# Reading an antibody interface on a winged helix-turn-helix regulator

An arginine projects from one of the target's helices, and the starting antibody gathers around it with a glutamate, a stretch of loop backbone and nonpolar side chains. Several target glutamates lie nearby. The target is a winged helix-turn-helix transcriptional regulator from a Geminicoccaceae bacterium, and the binder is an antibody Fv. All structures and binding effects here come from computation rather than measurement.

Target sequence: MSRLLDLEHFVPFRLNRLAGEISRRLSFVYGERFGIDIPQWRVIVTLGDGRNARAQDIANHTRMHKSSVSRAVSRLIARGLVERSSNDLDRREAPLQLTAEGERIFAELAPVVLDFEQCFLEGLEIGDRRSLQLLLDRLERKLGIGDT

Starting design: VH: DVQLQESGPSLVKPSQTLSLTCSVTGDSIRNQIWSWIRKFPGNRLEYMGYVSRRGRTFYNPSLKSRISITRDTSKNQYYLDLNSVTTEDTATYYCANGIFDYWGQGTLVTVSA VL: DIVLTQSPATLSVTPGNSVSLSCRASQSVRDSLHWYQQKSHESPRLLIKYASKRESGIPSRFRGRGRGTRFRLSINSVETEDFGMYFCQQRFGELETFGGGTKLEIK

Modelled complex:
Amino acid sequence: MSRLLDLEHFVPFRLNRLAGEISRRLSFVYGERFGIDIPQWRVIVTLGDGRNARAQDIANHTRMHKSSVSRAVSRLIARGLVERSSNDLDRREAPLQLTAEGERIFAELAPVVLDFEQCFLEGLEIGDRRSLQLLLDRLERKLGIGDT
Amino acid sequence: DVQLQESGPSLVKPSQTLSLTCSVTGDSIRNQIWSWIRKFPGNRLEYMGYVSRRGRTFYNPSLKSRISITRDTSKNQYYLDLNSVTTEDTATYYCANGIFDYWGQGTLVTVSA
Amino acid sequence: DIVLTQSPATLSVTPGNSVSLSCRASQSVRDSLHWYQQKSHESPRLLIKYASKRESGIPSRFRGRGRGTRFRLSINSVETEDFGMYFCQQRFGELETFGGGTKLEIK
């Protein structure tokens, strides 16, 4: 007799629901301030971490569909927040980078999104916050992600 | 804690270049955006521009042809050059980070013949 | 450019009384409006970021409100150390701008 799937104790479901709700609430933070939607924010934060990346690399890193990344990048270029970098080696497609204005918006938003994280985690003691990071690291290593 | 200190001449003649240095301690200048702001007599504040973490610049369009902001990461300093100054450039000049929670003490620069 | 208009230009108050300062933007800056205090011979000090968030170490008698184009800074029970200049700043537009300031002085 098969055991029924109990979603309320199924870790993949719980993580997906939690990530979705966190992402939705976080989007009000950057959406209210600069009118940036979730796909655009994921592109900005990936590039703001200091990497120049092609659209495909962003899609792989963020687990976003290639078409969603392409649309977000096009809108960010049109807004003057993202540009294609100089390309001395890749003559087919230049990596993307933030413009000076893109870097300014990222710098404005970084402390605000970190404050959101602090408020989100406030009910946890410092030891529990540390344990959470360690557990996430262990799960990510098990899945072969998180190494960059 | 992050500390910023402006240095440079207090008197500059018209048509010359005003050059200021901001020395940063307590953090690497690679880690933030660094700005220049000036306060005119009469308490008007003007944002002049910044240099980004990757060395890109933004300049106030009203100053665009005259201003240059650069940095030297080995000295942990960033710089303001303002060309072709007039008496209207007399102000107290401040350096600050990009979210303005750290400011230098300010340096008064007088432009006079 | 986004113009910030502060009023009044000067506000005289007896210590212990409460005051409210106004900042109006020429177009919406959403909540990217920040308040600074500058005392004589000092650099500006960040008080309130993003319209309503007090910076660390700022007394609770300072409160910010507003969004869009209309913003206020309230100081409940003004203390003698509060006298000086108050500036608003917007960081929404690519060119960041400041208001003309309000001088808070002893009555």
């Amino acid at each position: 007799m098969s055991r029924l799937l109990d979603l309320e104790h199924f870790v993949p479901f719980r993580l997906n629901r939690l990530a979705g709700e966190i992402s939705r609430r976080l989007s009000f933070v950057y959406g209210e301030r600069f009118g940036i939607d979730i796909p655009q924010w994921r592109v900005i934060v990936t590039l703001g971490d200091g990497r120049n990346a092609r659209a495909q690399d962003i899609a792989n890193h963020t687990r976003m569909h290639k078409s969603s990344v392409s649309r977000a990048v096009s809108r960010l270029i049109a807004r003057g927040l993202v540009e294609r970098s100089s390309n001395d080696l890749d003559r087919r497609e230049a990596p993307l980078q933030l413009t000076a204005e893109g870097e300014r918006i990222f710098a404005e938003l970084a402390p605000v999104v970190l404050d959101f994280e602090q408020c989100f985690l406030e009910g946890l003691e410092i030891g529990d916050r540390r344990s959470l990071q360690l557990l996430l690291d262990r799960l990510e290593r098990k899945l072969g992600i998180g190494d960059t | 804690d992050v500390q910023l200190q402006e240095s440079g001449p207090s008197l500059v003649k018209p048509s010359q270049t005003l050059s200021l240095t901001c020395s940063v301690t307590g953090d690497s200048i690679r880690n933030q955006i660094w700005s220049w702001i000036r306060k005119f007599p009469g308490n008007r504040l003007e944002y002049m521009g910044y240099v980004s973490r990757r060395g890109r610049t933004f300049y106030n369009p009203s100053l665009k042809s005259r201003i240059s902001i650069t940095r030297d990461t080995s000295k942990n300093q960033y710089y303001l050059d303002l060309n072709s100054v007039t008496t209207e450039d007399t102000a107290t000049y401040y350096c600050a980070n990009g979210i303005f929670d750290y400011w230098g003490q300010g340096t008064l620069v007088t432009v006079s013949a | 450019d986004i113009v910030l208009t502060q009023s009044p230009a000067t506000l005289s108050v007896t210590p212990g009384n409460s005051v409210s300062l106004s900042c109006r933007a020429s177009q919406s800056v959403r909540d990217s409006l920040h308040w600074y205090q500058q005392k004589s011979h000092e650099s500006p000090r960040l008080l309130i970021k993003y319209a309503s968030k007090r910076e660390s170490g700022i007394p609770s008698r300072f409160r910010g409100r507003g969004r869009g184009t209309r913003f206020r800074l309230s100081i409940n029970s003004v203390e003698t150390e509060d006298f000086g200049m108050y500036f608003c700043q917007q960081r929404f537009g690519e060119l960041e701008t400041f208001g003309g300031g309000t001088k808070l002085e002893i009555k």

Binder residues are labelled VH or VL and numbered sequentially along each chain. Each round is compared with the working design, the best one so far.

## CDR-L1 beside target Glu32 and Arg33

Round 1 makes the change VL D31Y, and the predicted hold on the target is tighter. VL Asp31 lies against target Arg33 and forms a salt bridge with it, whereas the tyrosine rests on target Glu32. Nearby, VL Arg30 gains contact with target Phe34, VL Ser32 gains a hydrogen bond to the backbone of target Arg33, and VL Arg67 loses its salt bridge to target Glu32.

Exposed salt bridges often contribute little because water competes for both charges, so the new fit may outweigh their loss. VL Tyr31 enters the working design.

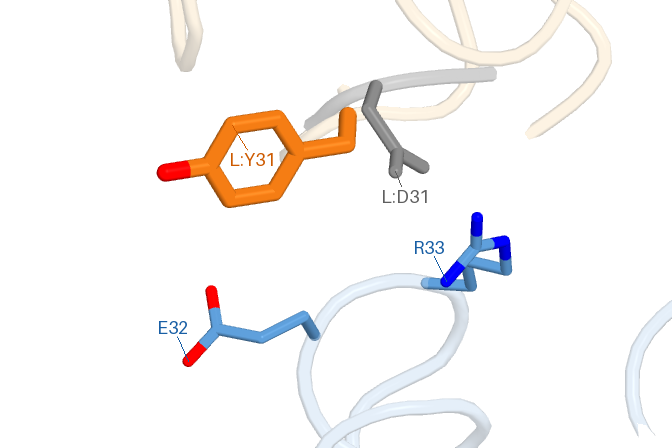
VL D31Y beside target Glu32 and Arg33, with the old side chain gray, the new one orange and target residues blue. Here and below, any dashes link polar atoms that lie close in one sampled model; the text goes by what most predictions agree on, which may be fewer bonds.

## CDR-L3 and its partners along the helix

In round 2, VL F92P is predicted to be severely detrimental to binding. VL Phe92 lays its ring against target Phe34 while its backbone hydrogen bonds to target Arg104. The variant cannot be placed reliably, so its contacts are unknown. Proline removes the aromatic ring and restricts the backbone, which could disturb both interactions. The phenylalanine stays.

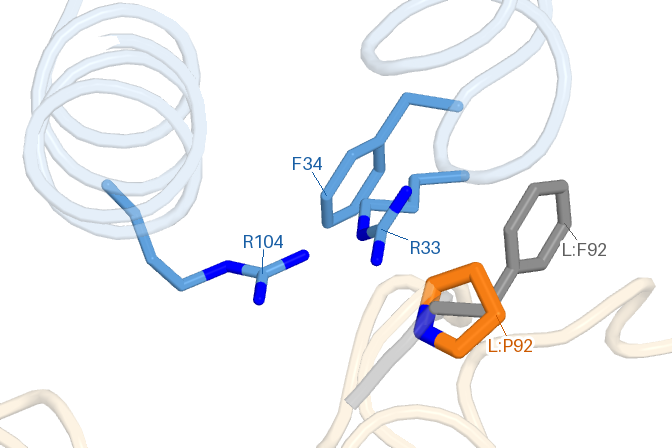
VL F92P, overlaid on the earlier pose, with target Arg33, Phe34 and Arg104.

The round 3 variant, VH S52N with VL R91M, is modelled as a badly compromised binder. In the working design, VH Ser52 hydrogen bonds to target Glu103. VL Arg91 forms a salt bridge with target Glu108 and a backbone hydrogen bond to target Arg104. Methionine cannot supply that charge, and asparagine may fit poorly in the serine's place. With no trustworthy structure and two changes together, we cannot apportion the loss. Both are dropped.

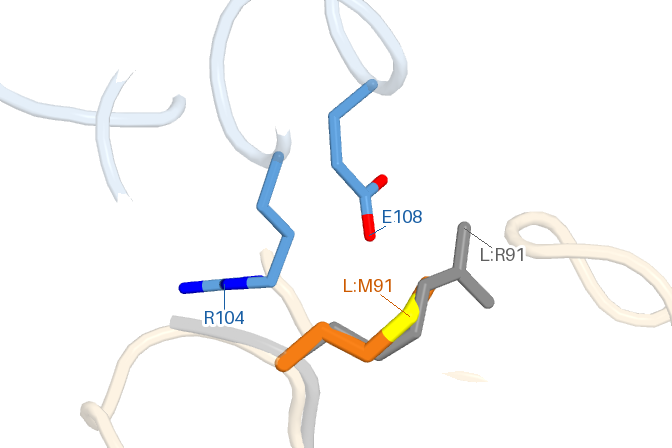
VL R91M, overlaid on the earlier pose, with target Arg104 and Glu108.

Introduced alone in round 4, VL R91D produces a large loss in predicted binding. The long, positive side chain that lies against target Glu108 becomes short and negative. No dependable pose emerges, but repulsion probably replaces attraction. Both methionine and aspartate forfeit the salt bridge, which suggests that it matters. VL Arg91 remains.

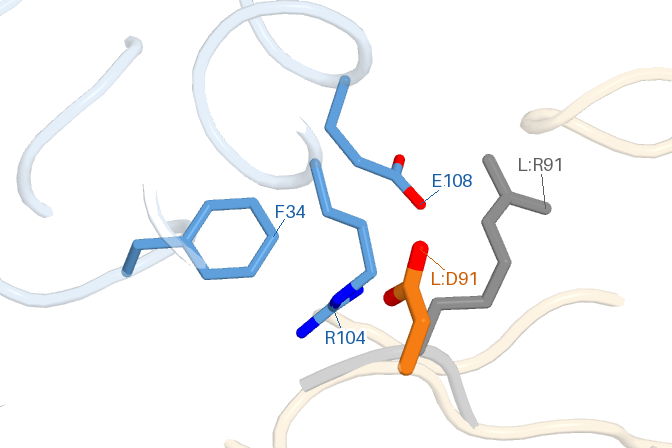
VL R91D, overlaid on the earlier pose, with target Phe34, Arg104 and Glu108.

## CDR-H2 at target Glu103, and CDR-L1 across the site

Round 5 pairs VH S52F with VL R30I, and the computed effect is strongly unfavorable. Phenylalanine puts a bulky ring where the serine hydrogen bonds to target Glu103. Isoleucine shortens and neutralizes a side chain that rests on target Glu32 and Phe34. Either could be responsible, and the variant's placement is too uncertain to tell us. Neither is kept.

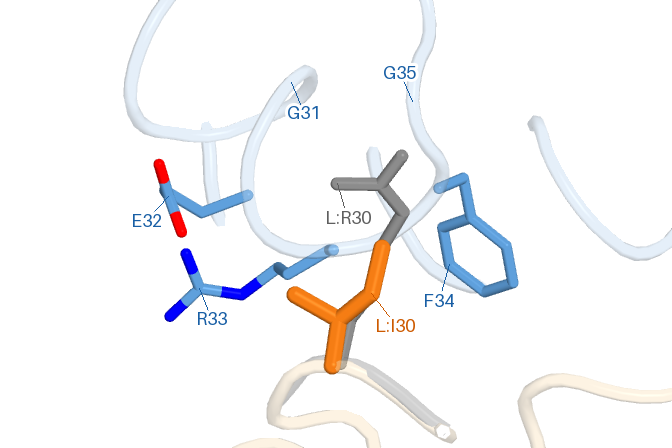
VL R30I, overlaid on the earlier pose, with target residues Gly31 to Gly35.

With VH R54Y in round 6, predicted binding worsens sharply. VH Arg54 hydrogen bonds to the backbone of target Gly50 and lies against target Glu103. The tyrosine's contacts cannot be established, but a rigid, neutral ring plausibly lacks the flexible reach and charge that suit a loop next to an acidic residue. The arginine stays.

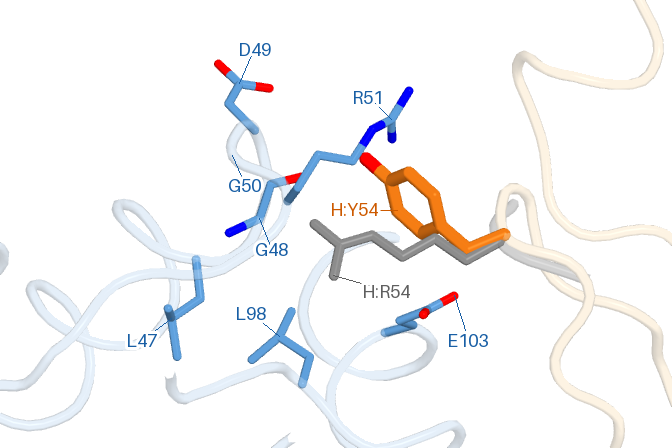
VH R54Y, overlaid on the earlier pose, with target Leu47 to Arg51, Leu98 and Glu103.

Round 7 makes the changes VH S52Y and VL S32G, and the predicted hold is far looser. The VH serine hydrogen bonds to target Glu103, and the VL serine to the backbone of target Arg33. Tyrosine may crowd the former site, while glycine removes a hydroxyl and can loosen its loop. No reliable complex is available to separate these explanations, and both changes are discarded.

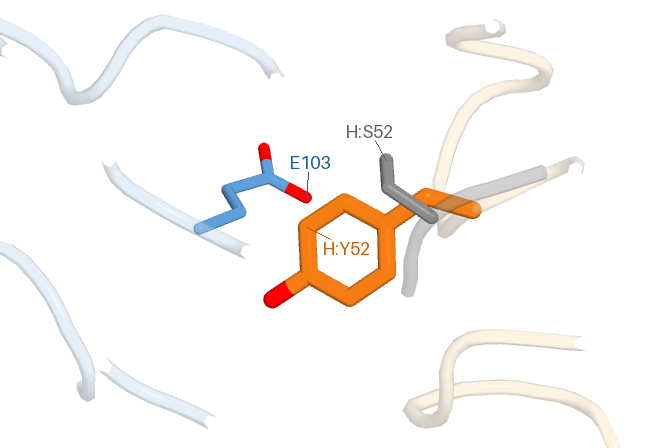
VH S52Y, overlaid on the earlier pose, with target Glu103.

In round 8, VH S52T is predicted to be beneficial for binding. Threonine preserves the serine's contact and hydrogen bond with target Glu103 and also touches target Ala100, although VH Arg53 loses contact with target Phe106.

The likely advantage is a methyl group that fills a little space while the hydroxyl keeps its job. Asparagine, phenylalanine and tyrosine all lack this compact arrangement, though none was tried alone. VH Thr52 joins the working design.

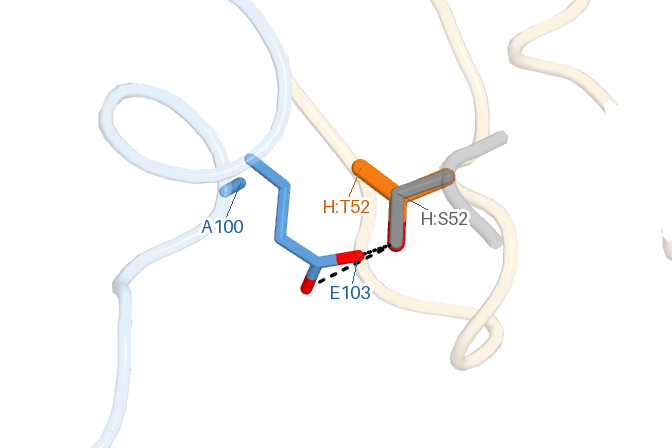
VH S52T beside target Ala100 and Glu103.

## CDR-L2 and CDR-L3 among the helix glutamates

The round 9 variant, VL Y50F, is modelled as roughly equivalent to the working design. Both rings sit against target Arg33 and Val112, but phenylalanine gives up the hydrogen bonds to the side chain and backbone of target Glu108. The ring therefore seems to matter more than the hydroxyl, whose bonds may only repay the cost of leaving water. The working design keeps tyrosine.

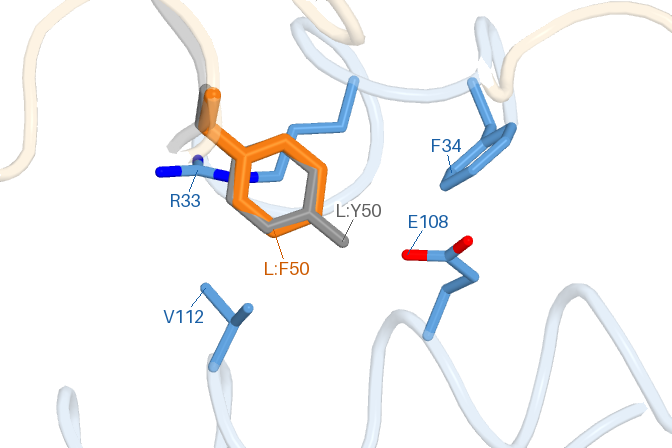
VL Y50F among target Arg33, Phe34, Glu108 and Val112.

Introduced together in round 10, VL G93S and VL E94Q produce a gain in predicted binding. The serine retains the glycine's backbone hydrogen bond to target Arg104. The glutamine still lies against target Glu101, but without the glutamate's like charge. Meanwhile VL Glu96 loses its packing against target Arg104 while keeping the salt bridge.

Relief of repulsion is a natural explanation, though serine could also steady the loop, and neither change is tested separately. Both are carried forward.

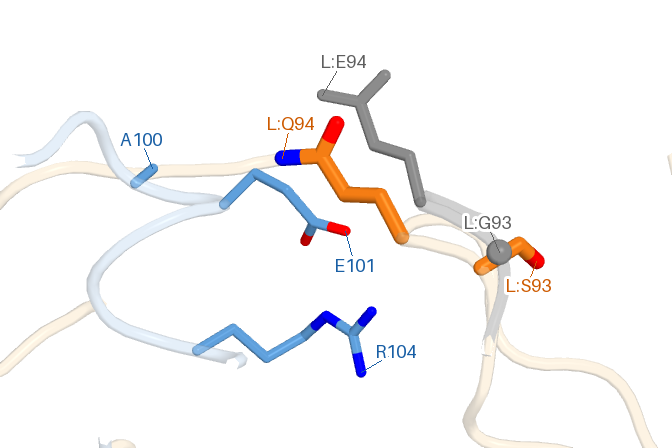
VL G93S and VL E94Q beside target Ala100, Glu101 and Arg104.

## Around target Phe34 and Arg104

Round 11 combines VL R30K with VL E96N, and the computed effect is unfavorable. VL Arg30 rests on target Glu32, Phe34 and Gly35, whereas the lysine only grazes target Glu32, Arg33 and Gly35. At VL 96, the salt bridge to target Arg104 gives way to a faint contact.

The rearrangement spreads. VH Ile33 leaves target Ala107, and hydrogen bonds disappear between VH Thr52 and target Glu103 and between VH Arg54 and target Gln97. In exchange, VH Arg53 forms a salt bridge with target Glu103 and touches target Phe106, and VL Tyr50 reaches target Phe34. These gains apparently do not compensate, and the pair is dropped.

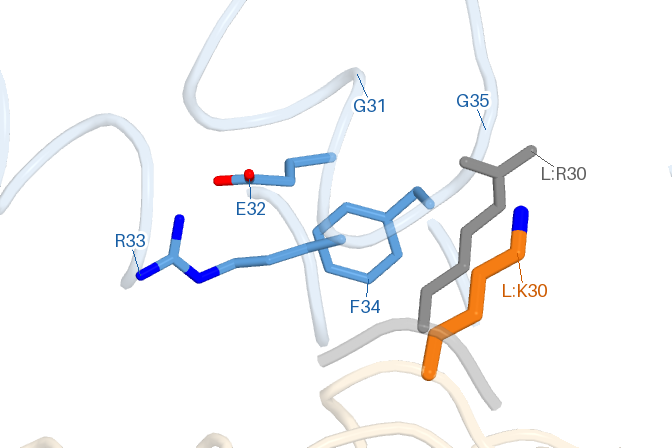
VL R30K in round 11, beside target residues Gly31 to Gly35.

With VH I33L and VL R30K in round 12, predicted binding holds about level. Leucine keeps the isoleucine's contact with target Arg104 but loses that with target Ala107. This time the lysine matches the arginine's contacts with target Glu32, Phe34 and Gly35. Neither change is adopted.

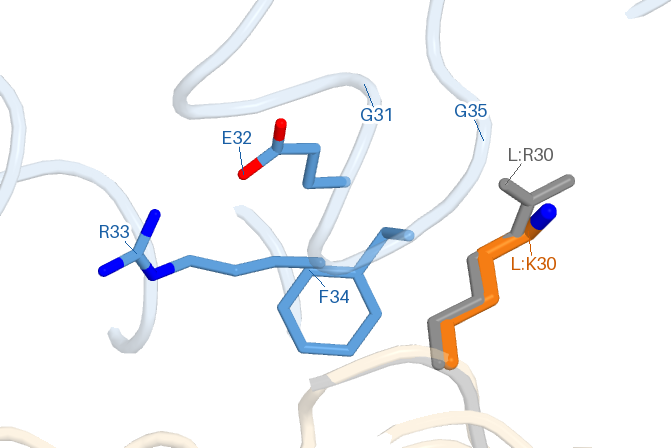
VL R30K in round 12, beside target residues Gly31 to Gly35.

Round 13 makes the change VL R30K alone, and the predicted hold is neither appreciably tighter nor looser. Lysine again covers target Glu32, Phe34 and Gly35, so either long, positive side chain seems to serve. This points to VL E96N, with its lost salt bridge, as the likelier cause of the decline in round 11, although the two changes might interact. VL Arg30 stays.

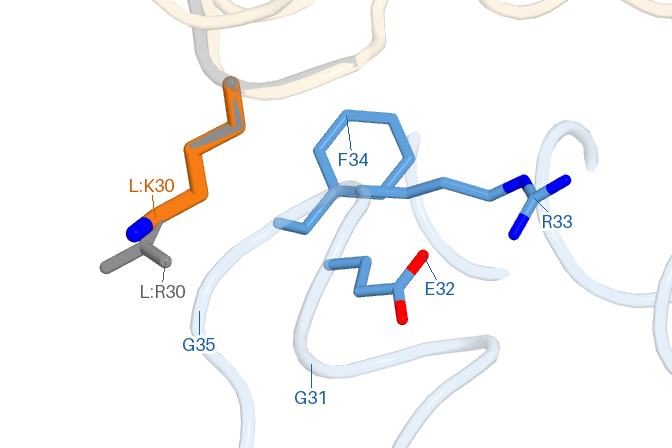
VL R30K in round 13, beside target residues Gly31 to Gly35.

## CDR-H3 at target Glu108 and CDR-L1 at target Glu32

In round 14, VH I99V is predicted to be essentially neutral for binding. Both branched side chains rest against target Glu108, so isoleucine's extra carbon appears to add little. The working design is unchanged.

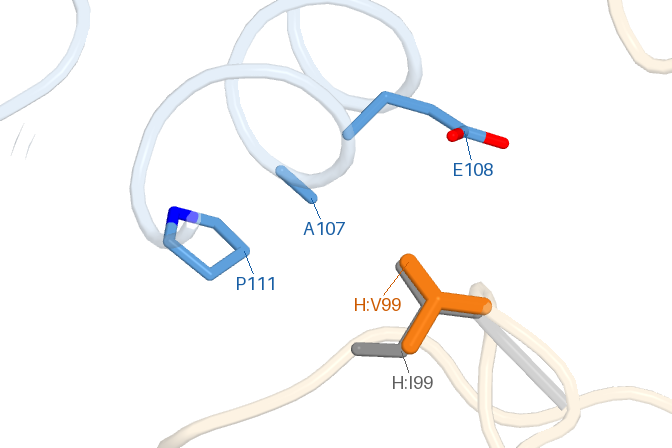
VH I99V beside target Ala107, Glu108 and Pro111.

The round 15 variant, VL Y31N, is expected to bind about as well as the working design. Asparagine keeps the tyrosine's packing and backbone-to-backbone hydrogen bond with target Glu32. It adds a side-chain hydrogen bond there and touches target Arg33, while VH Arg54 loses its bond to target Gln97.

Since these very different neutral residues perform alike, the gain in round 1 may owe more to removing a negative charge near target Glu32 than to adding a ring. VL Tyr31 is retained.

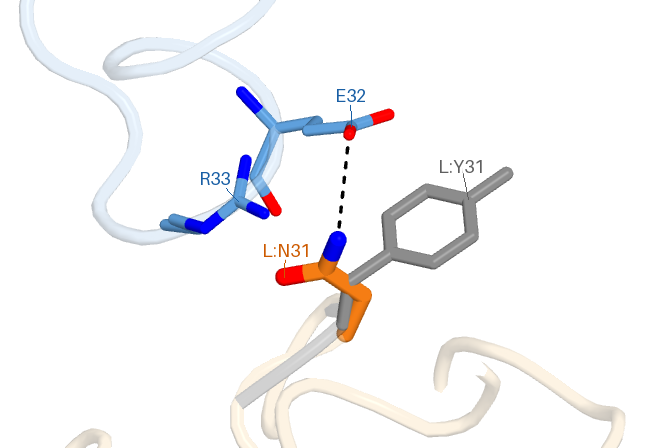
VL Y31N beside target Glu32 and Arg33.

## The interface as a whole

The best design is the one reached in round 10, carrying VH S52T with VL D31Y, G93S and E94Q. It is predicted to bind far better than the starting design, and its interface is modelled with confidence.

Final design: VH: DVQLQESGPSLVKPSQTLSLTCSVTGDSIRNQIWSWIRKFPGNRLEYMGYVTRRGRTFYNPSLKSRISITRDTSKNQYYLDLNSVTTEDTATYYCANGIFDYWGQGTLVTVSA VL: DIVLTQSPATLSVTPGNSVSLSCRASQSVRYSLHWYQQKSHESPRLLIKYASKRESGIPSRFRGRGRGTRFRLSINSVETEDFGMYFCQQRFSQLETFGGGTKLEIK

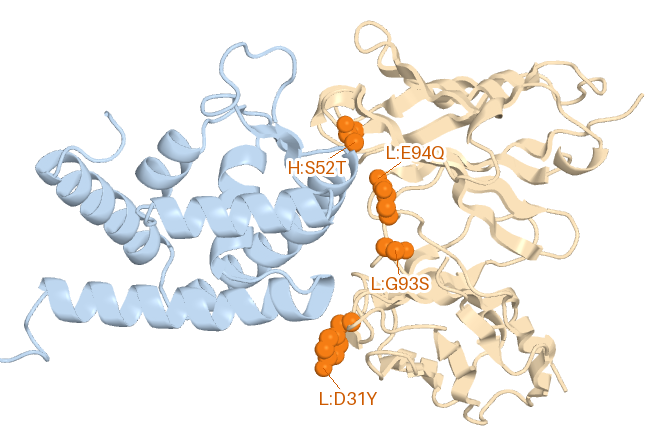
The final complex, with the target pale blue, the binder pale orange and side chains that differ from the start as orange spheres.

The predictions favor a binder that surrounds target Arg104, using the backbone of VL 91 to 93, a negative charge at VL 96, and packing from VH Tyr50 and an aliphatic residue at VH 33. They favor arginine at VL 91 for target Glu108 and at VH 54 near target Glu103. VH Arg56 and VL Lys53 form salt bridges with target Glu83 and Asp115 respectively, though their importance is untested.

Elsewhere, the predictions favor threonine at VH 52, aromatic rings at VL 50 and VL 92, arginine or lysine at VL 30, neutral tyrosine or asparagine at VL 31, and VL Ser93 paired with VL Gln94. They argue against aspartate at VL 31 or VL 91, proline at VL 92 and tyrosine at VH 54. More tentatively, because the evidence comes from paired changes, they discourage bulk at VH 52, a negative charge at VL 94 and loss of the negative charge at VL 96.